The target is a DUF5640 domain-containing protein from Methanimicrococcus.

Target sequence: MFSGCLGNSITGTWKSDDSSATITINKDGTYVASMGVVELKGDWVEDGDNYAFYFQGAKIGSAAFEDKKLRVTLGSGLLNISGTFTKQ

Starting minibinder: NDADFFLNFDFKSFLNPEGRRIVEAKFKSMPPEERRRVLERIVDRIARRVAREAKRELRRTSPEDVAEVKAKYTLLYQAEVAREILRLARQ

Predicted starting complex, target first:
């Protein structure tokens, strides 16, 4: 089975430049963000030129490309994984 | 049973398999009544703190953003409960 290199460029595993946080963004419209043994799961969609992250039906985050990196705003407080991410 | 009561807060959905194993091992070693009391204290303490923080933010939140703020504090609450249970389990 061959998987093309085409498709959504946001999909894949992204690692924070500044923390241990990671975000895995799947082609099926789901994402998993994690920090240590704690994780957050939800759905993502394209939102104009940007991307939106949903948790329990509400938008709780967004992302935009900054050159080859992804600028993410997601979560808050003790589970805040906002920052700049590099695709692995 | 009473053990299943605290699982209604779905804190396990915020733990990967390693975290789940740690918590499950600790709770197996506890009498059910002690387990329930400990979990109720953790949940109640965290819920009070999170509710105060949520109320403060909601007072300055426009109506179209209320759902987003509530989702944020639901996430914070569940993550805090999970972290506290893990902290207890590792002692």
């Amino acid at each position: 089975m061959f998987s093309g290199c085409l498709g959504n460029s946001i999909t894949g595993t992204w690692k924070s430049d500044d923390s241990s946080a990671t975000i895995t963004i799947n082609k099926d419209g789901t994402y998993v963000a994690s920090m240590g043994v704690v994780e957050l799961k939800g759905d993502w969609v394209e939102d104009g030129d940007n991307y939106a992250f949903y948790f329990q039906g509400a938008k709780i985050g967004s992302a935009a490309f900054e050159d080859k990196k992804l600028r993410v705003t997601l979560g808050s407080g003790l589970l805040n994984i906002s920052g700049t991410f590099t695709k692995q | 049973n009473d053990a299943d009561f605290f699982l209604n807060f779905d804190f396990k959905s915020f733990l990967n398999p390693e975290g789940r194993r740690i918590v499950e091992a600790k709770f197996k070693s506890m009498p059910p009544e002690e387990r329930r009391r400990v979990l109720e204290r953790i949940v109640d303490r965290i819920a009070r703190r999170v509710a105060r923080e949520a109320k403060r933010e909601l007072r300055r939140t426009s109506p179209e953003d209320v759902a987003e703020v509530k989702a944020k504090y639901t996430l914070l609450y569940q993550a805090e409960v999970a972290r506290e249970i893990l902290r207890l389990a590792r002692q």

All structures and effects on binding described here are computed predictions, not laboratory measurements.

## Candidate 1: E68Y

The first change, E68Y, falls in the binder's fourth helix, where the glutamate rests against target K59. Predicted binding is stronger than for the starting design, so this candidate becomes the reference, the best design so far, on which later changes are made and judged.

The tyrosine lies against target A58, and its ring probably covers nonpolar surface better than a carboxylate does. Elsewhere, binder N16 gains a hydrogen bond to target S34 and binder T74 meets target Q56, while binder F14 loses target F55 and binder R83 loses target L78. The benefit may therefore owe something to a wider adjustment.

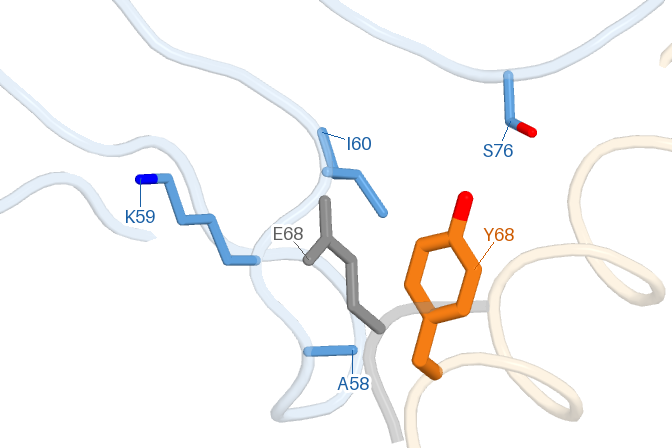
E68Y with the old side chain in gray, the new one in orange and target A58, K59, I60 and S76 in blue. Dashes in these pictures mark polar contacts in a single prediction; the text goes by what most predictions agree on, which may be fewer bonds.

## Candidate 2: G19A

G19A adds a methyl group in the binder's second helix, where the glycine only grazes target V37. The change is predicted to strengthen binding and is carried forward. The alanine makes a nonpolar contact with V37, and because alanine favors helices more than glycine does, it may also steady this segment.

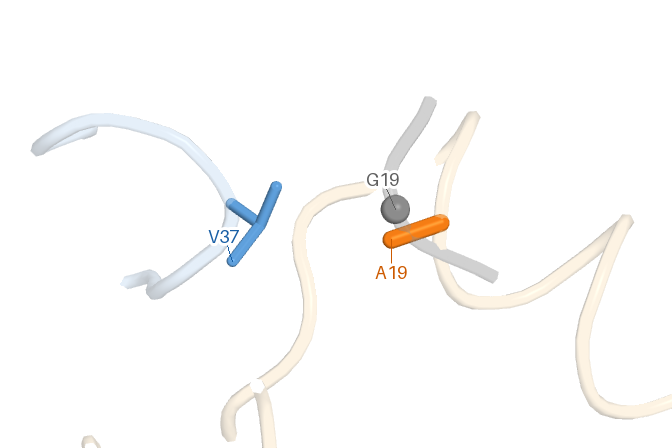
G19A beside target V37.

## Candidate 3: L15Y

L15Y places a phenol ring in a binder loop, where the leucine has only marginal contact with target V37 and E39. Predicted binding is far weaker, and the reference stands. The variant cannot be placed reliably on the target. One possibility is that tyrosine disturbs the loop, whose flanking residues, F14 and N16, form backbone hydrogen bonds with the target.

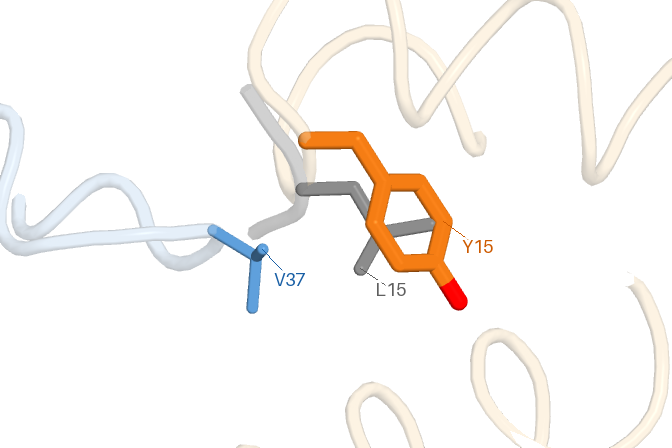
L15Y near target V37, with the variant laid onto the earlier design's pose.

## Candidate 4: Y68E

Y68E restores the original glutamate. In the current reference, the binder's tyrosine sits against target I60 and forms a hydrogen bond with target S76. The reversion underperforms in silico, so tyrosine stays. Glutamate loses both interactions and merely brushes target A58 and K59, which suggests that a nearby lysine is not enough to make an acid useful here.

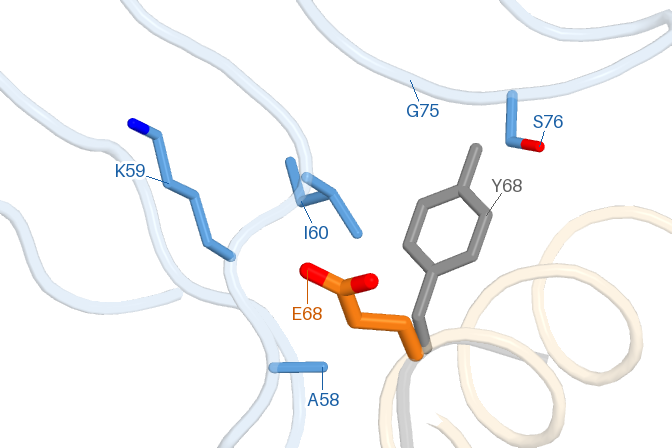
Y68E among target A58, K59, I60, G75 and S76.

## Candidate 5: N8P

N8P introduces proline into the binder's first helix, at an asparagine with no persistent target contact. Predicted binding is essentially unchanged, and the change is not retained. The proline also stays clear of the target. Although proline often disrupts helices, any local effect apparently does not reach the interface.

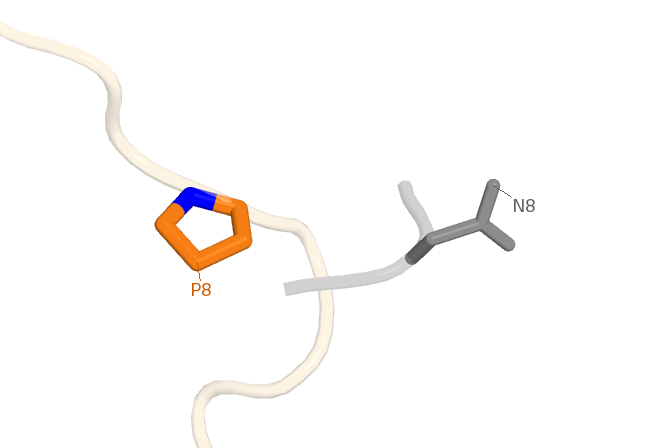
N8P, with the old binder laid onto the new pose and no target residue close enough to be drawn.

## Candidate 6: L15F

L15F exchanges the binder's loop leucine, which skims target V37 and E39, for a purely hydrophobic ring. This is predicted to weaken binding greatly, and leucine is kept. Phenylalanine makes the same faint contacts, while binder T74 loses a hydrogen bond to target Q56. These small differences do not explain so large a penalty, but they suggest that the tyrosine hydroxyl was not the only difficulty in L15Y.

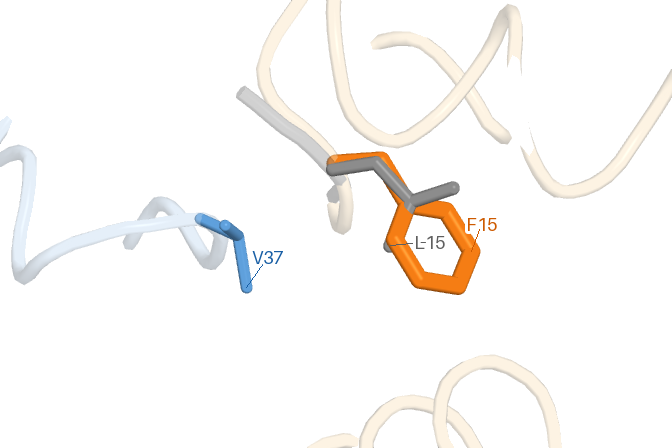
L15F beside target V37.

## Candidate 7: F14Y

F14Y adds a hydroxyl to the binder loop residue whose backbone is hydrogen-bonded to that of target E39. The candidate performs about as well as the reference in silico and is not adopted. The backbone bond survives, although binder L75 loses contact with target F55. A main-chain interaction is plausibly indifferent to a small addition at the tip of the ring.

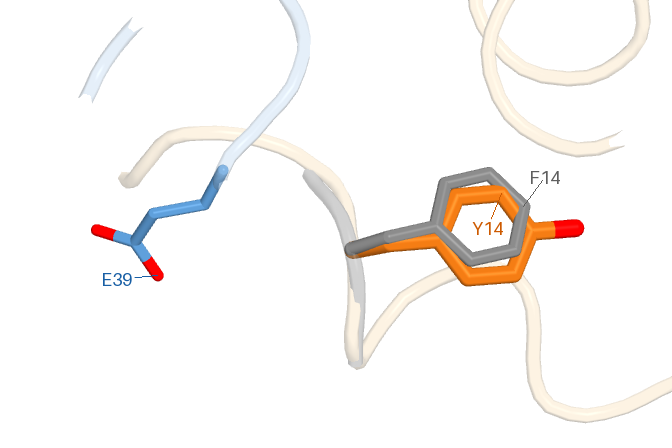
F14Y beside target E39.

## Candidate 8: A71W

A71W puts the largest side chain into the binder's fourth helix, where the alanine lightly contacts target F55, A58 and I60. Predicted binding falls sharply, and the change is discarded. No dependable bound arrangement emerges. The alanine probably faces the target too closely to leave room for an indole.

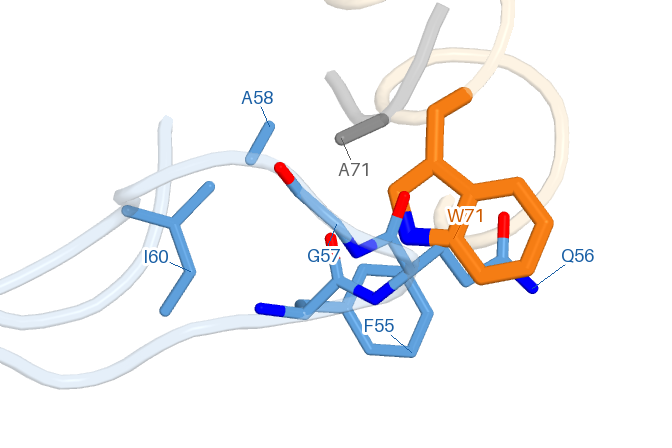
A71W near target F55, Q56, G57, A58 and I60, with the variant laid onto the earlier design's pose.

## Candidate 9: L15P

L15P substitutes proline for the binder leucine at the fringe of target V37 and E39. The candidate underperforms severely in silico, leaving the reference in place. Its position on the target is uncertain. Proline restricts the backbone and removes an amide hydrogen, whereas the aromatic replacements add bulk. Their shared outcome suggests that the loop depends on leucine's particular shape and backbone preferences, despite its slight contact with the target.

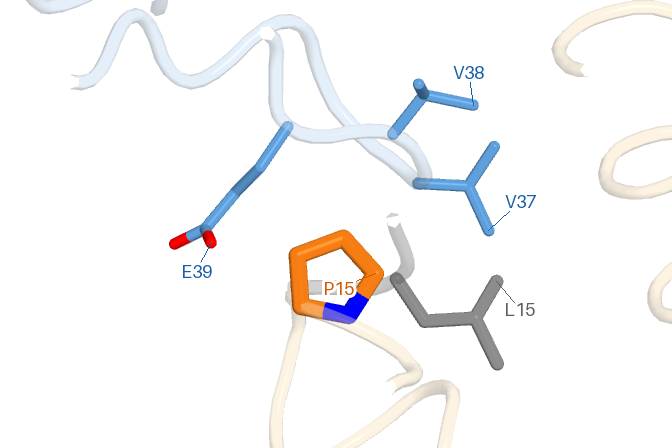
L15P near target V37, V38 and E39.

## Candidate 10: L75E

L75E introduces a charge into the binder's fourth helix, where the leucine nestles among target L40, F55, G75 and L79. Predicted binding is much weaker, so the leucine remains. The modelled complex no longer has a well-defined arrangement. Glutamate would give up hydrophobic contacts and bury a carboxylate in a nonpolar patch with no obvious partner, which is the likely cost.

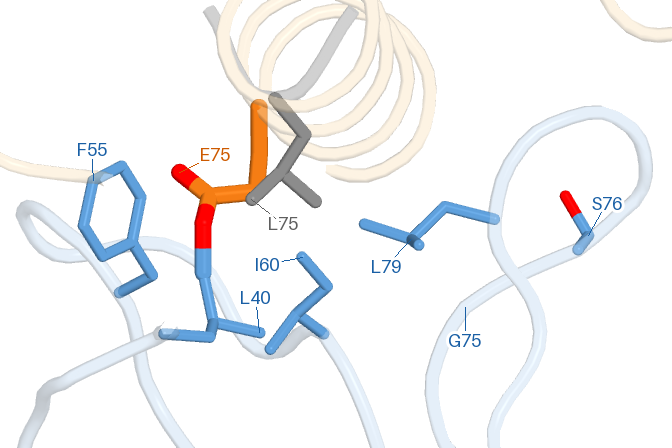
L75E among target L40, F55, I60, G75, S76 and L79.

## Candidate 11: A71Y

A71Y offers a ring smaller than tryptophan's at the binder alanine bordering target F55, A58 and I60. It is predicted to weaken binding drastically and is set aside. As with tryptophan, the binder finds no convincing placement. Tyrosine too is probably larger than the gap between helix and target.

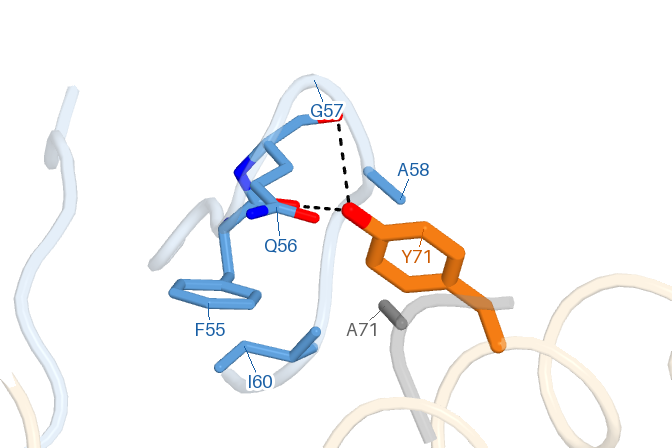
A71Y near target F55, Q56, G57, A58 and I60.

## Candidate 12: A71L

A71L gives the same binder position an aliphatic side chain in place of the methyl group that skirts target F55, A58 and I60. Predicted binding is far weaker, and alanine is retained. The bound geometry is again unresolved. Since leucine suits both helices and hydrophobic surfaces, size is the simplest explanation for all three substitutions.

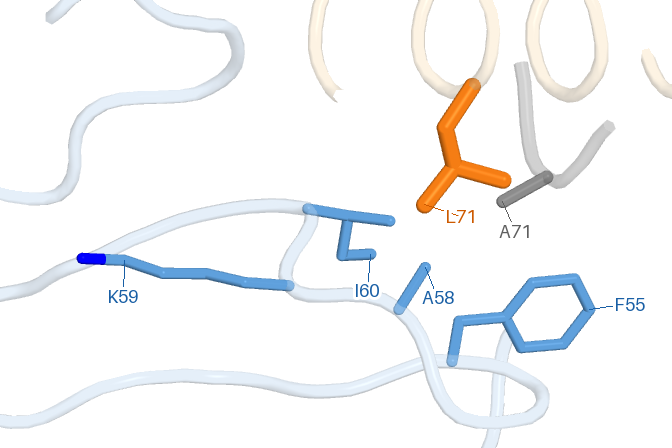
A71L near target F55, A58, K59 and I60.

## Candidate 13: Y68M

Y68M replaces the binder tyrosine, which contacts target I60 and hydrogen-bonds to target S76, with a flexible nonpolar chain. The candidate underperforms in silico and is not kept. Methionine reaches target A58 and I60 but makes no bond to S76, and binder L75 loses contact with target G75. Taken with the glutamate result, this suggests that tyrosine's advantage lies in combining a nonpolar ring with a well-placed hydroxyl.

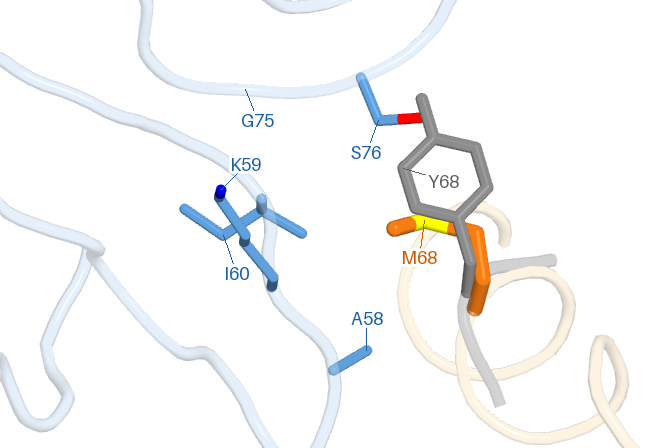
Y68M among target A58, K59, I60, G75 and S76.

## Candidate 14: Q78M

Q78M removes a polar amide from the binder's fourth helix, where the glutamine makes only glancing contact with target V38 and F55. The candidate outperforms the reference in silico and takes its place. Methionine settles against F55, and the adjacent binder A79 gains contact with target L78. A pliable thioether chain probably suits the aromatic surface better than an amide does, extending the hydrophobic contact around binder L75.

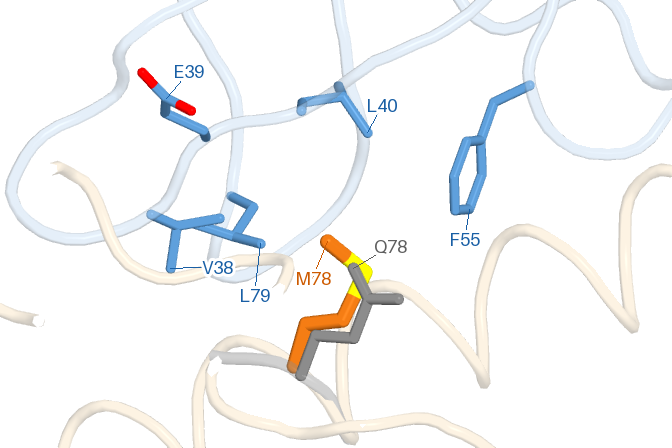
Q78M among target V38, E39, L40, F55 and L79.

## Candidate 15: A71L

A71L is now made in the reference carrying M78, where the binder alanine lies at the edge of target F55, Q56, A58 and I60. The change is predicted to weaken binding severely and is dropped. Once more the binder has no trustworthy placement, so the added contact at position 78 apparently cannot offset crowding at position 71.

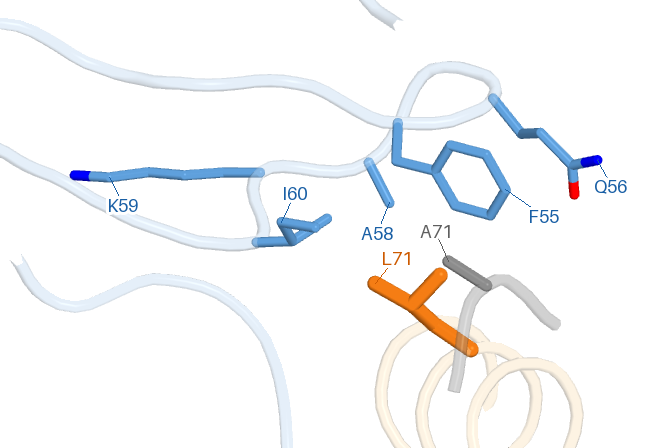
A71L near target F55, Q56, A58, K59 and I60.

## Candidate 16: K72E

K72E reverses a charge in the binder's fourth helix, at a lysine that only just reaches target S76. Predicted binding stays about level, and the reference keeps its lysine. Glutamate lies against S76 and forms a hydrogen bond with it. The new bond may do little more than replace bonds to water, which would explain why it brings no clear advantage.

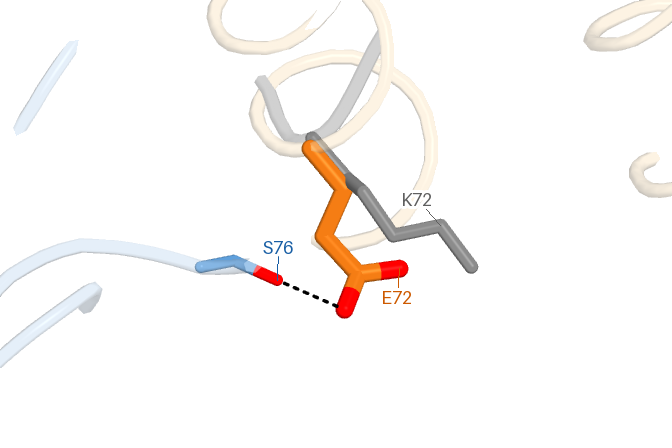
K72E beside target S76.

## Candidate 17: N16Y

N16Y alters a binder loop asparagine that hydrogen-bonds to the backbone of target G36, pairs its own backbone with that of target V37 and also rests against that valine. Predicted binding is weaker, so asparagine stays.

Tyrosine contacts G36 and V37, but both hydrogen bonds disappear. Binder F14 gains contact with target V38, while binder A79 loses target L79. The ring probably displaces the loop from its bonding geometry, and the added nonpolar contact does not appear to compensate.

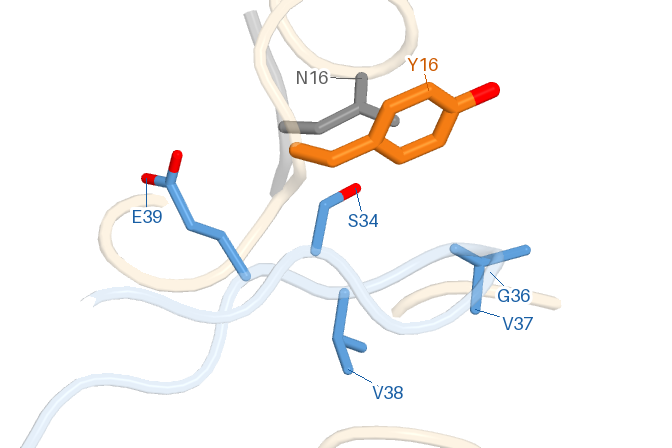
N16Y near target S34, G36, V37, V38 and E39.

## Candidate 18: A82G

A82G removes a methyl group from the binder's fourth helix, where the alanine is in slight contact with target V37 and V38. The change makes no appreciable difference to predicted binding and is not carried forward. Glycine remains faintly in touch with V37, and binder A19 loses its contact with that residue. Position 82 seems peripheral enough to tolerate the loss of its side chain.

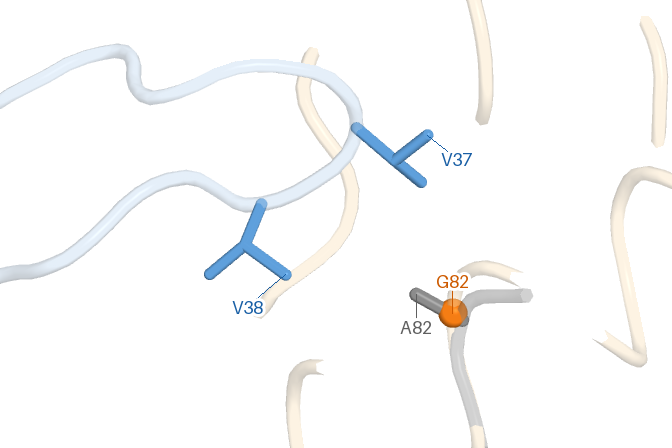
A82G near target V37 and V38.

## The resulting design and the target's preferences

The best design overall is candidate 14, which carries G19A+E68Y+Q78M. Its predicted binding is far stronger than that of the starting design, and its interface is modelled with confidence.

Final sequence: NDADFFLNFDFKSFLNPEARRIVEAKFKSMPPEERRRVLERIVDRIARRVAREAKRELRRTSPEDVAYVKAKYTLLYMAEVAREILRLARQ

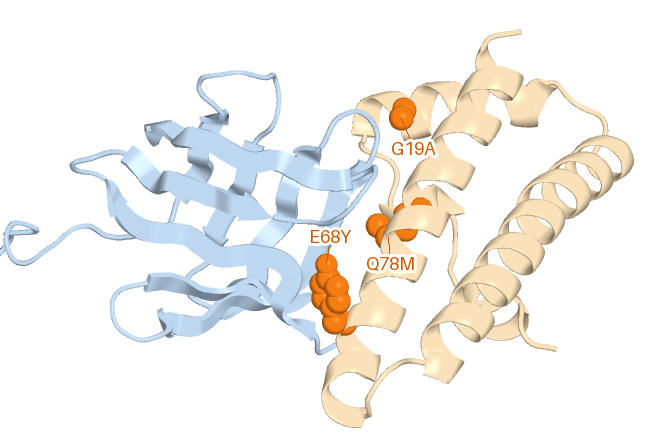
The final complex, with the target in pale blue, the binder in pale orange and the side chains that differ from the start as orange spheres.

The predictions favor a binder that covers the target's hydrophobic patch with a closely fitting helix. Binder L75 is central, contacting target L40, F55, G75, S76 and L79. Around it, binder M78 meets target F55, binder L76 meets target L78, and binder A79 meets target L78 and L79. Position 75 calls for a nonpolar side chain, and methionine is preferred to glutamine at 78. Polar bonds flank this patch: binder T74 bonds to target Q56, and binder Y68 to target S76, with tyrosine favored over both glutamate and methionine.

The predictions also favor a loop that follows the target backbone from G36 to E39. Binder position 14 bonds to E39 through its main chain and accepts phenylalanine or tyrosine. Position 15 does best as leucine, position 16 as an asparagine bonded to G36 and V37, and nearby position 19 as an alanine facing V37.

The changes to avoid, by these predictions, are a side chain larger than alanine at binder position 71, an acid at 75, an aromatic residue or proline at 15, and tyrosine at 16. The substitutions tried at 8, 72 and 82 matter little. Slight contact with the target is therefore a poor guide to where a design can be altered: it describes position 78, where a change is predicted to help, but also positions 15 and 71, where every replacement tried carries a large predicted penalty.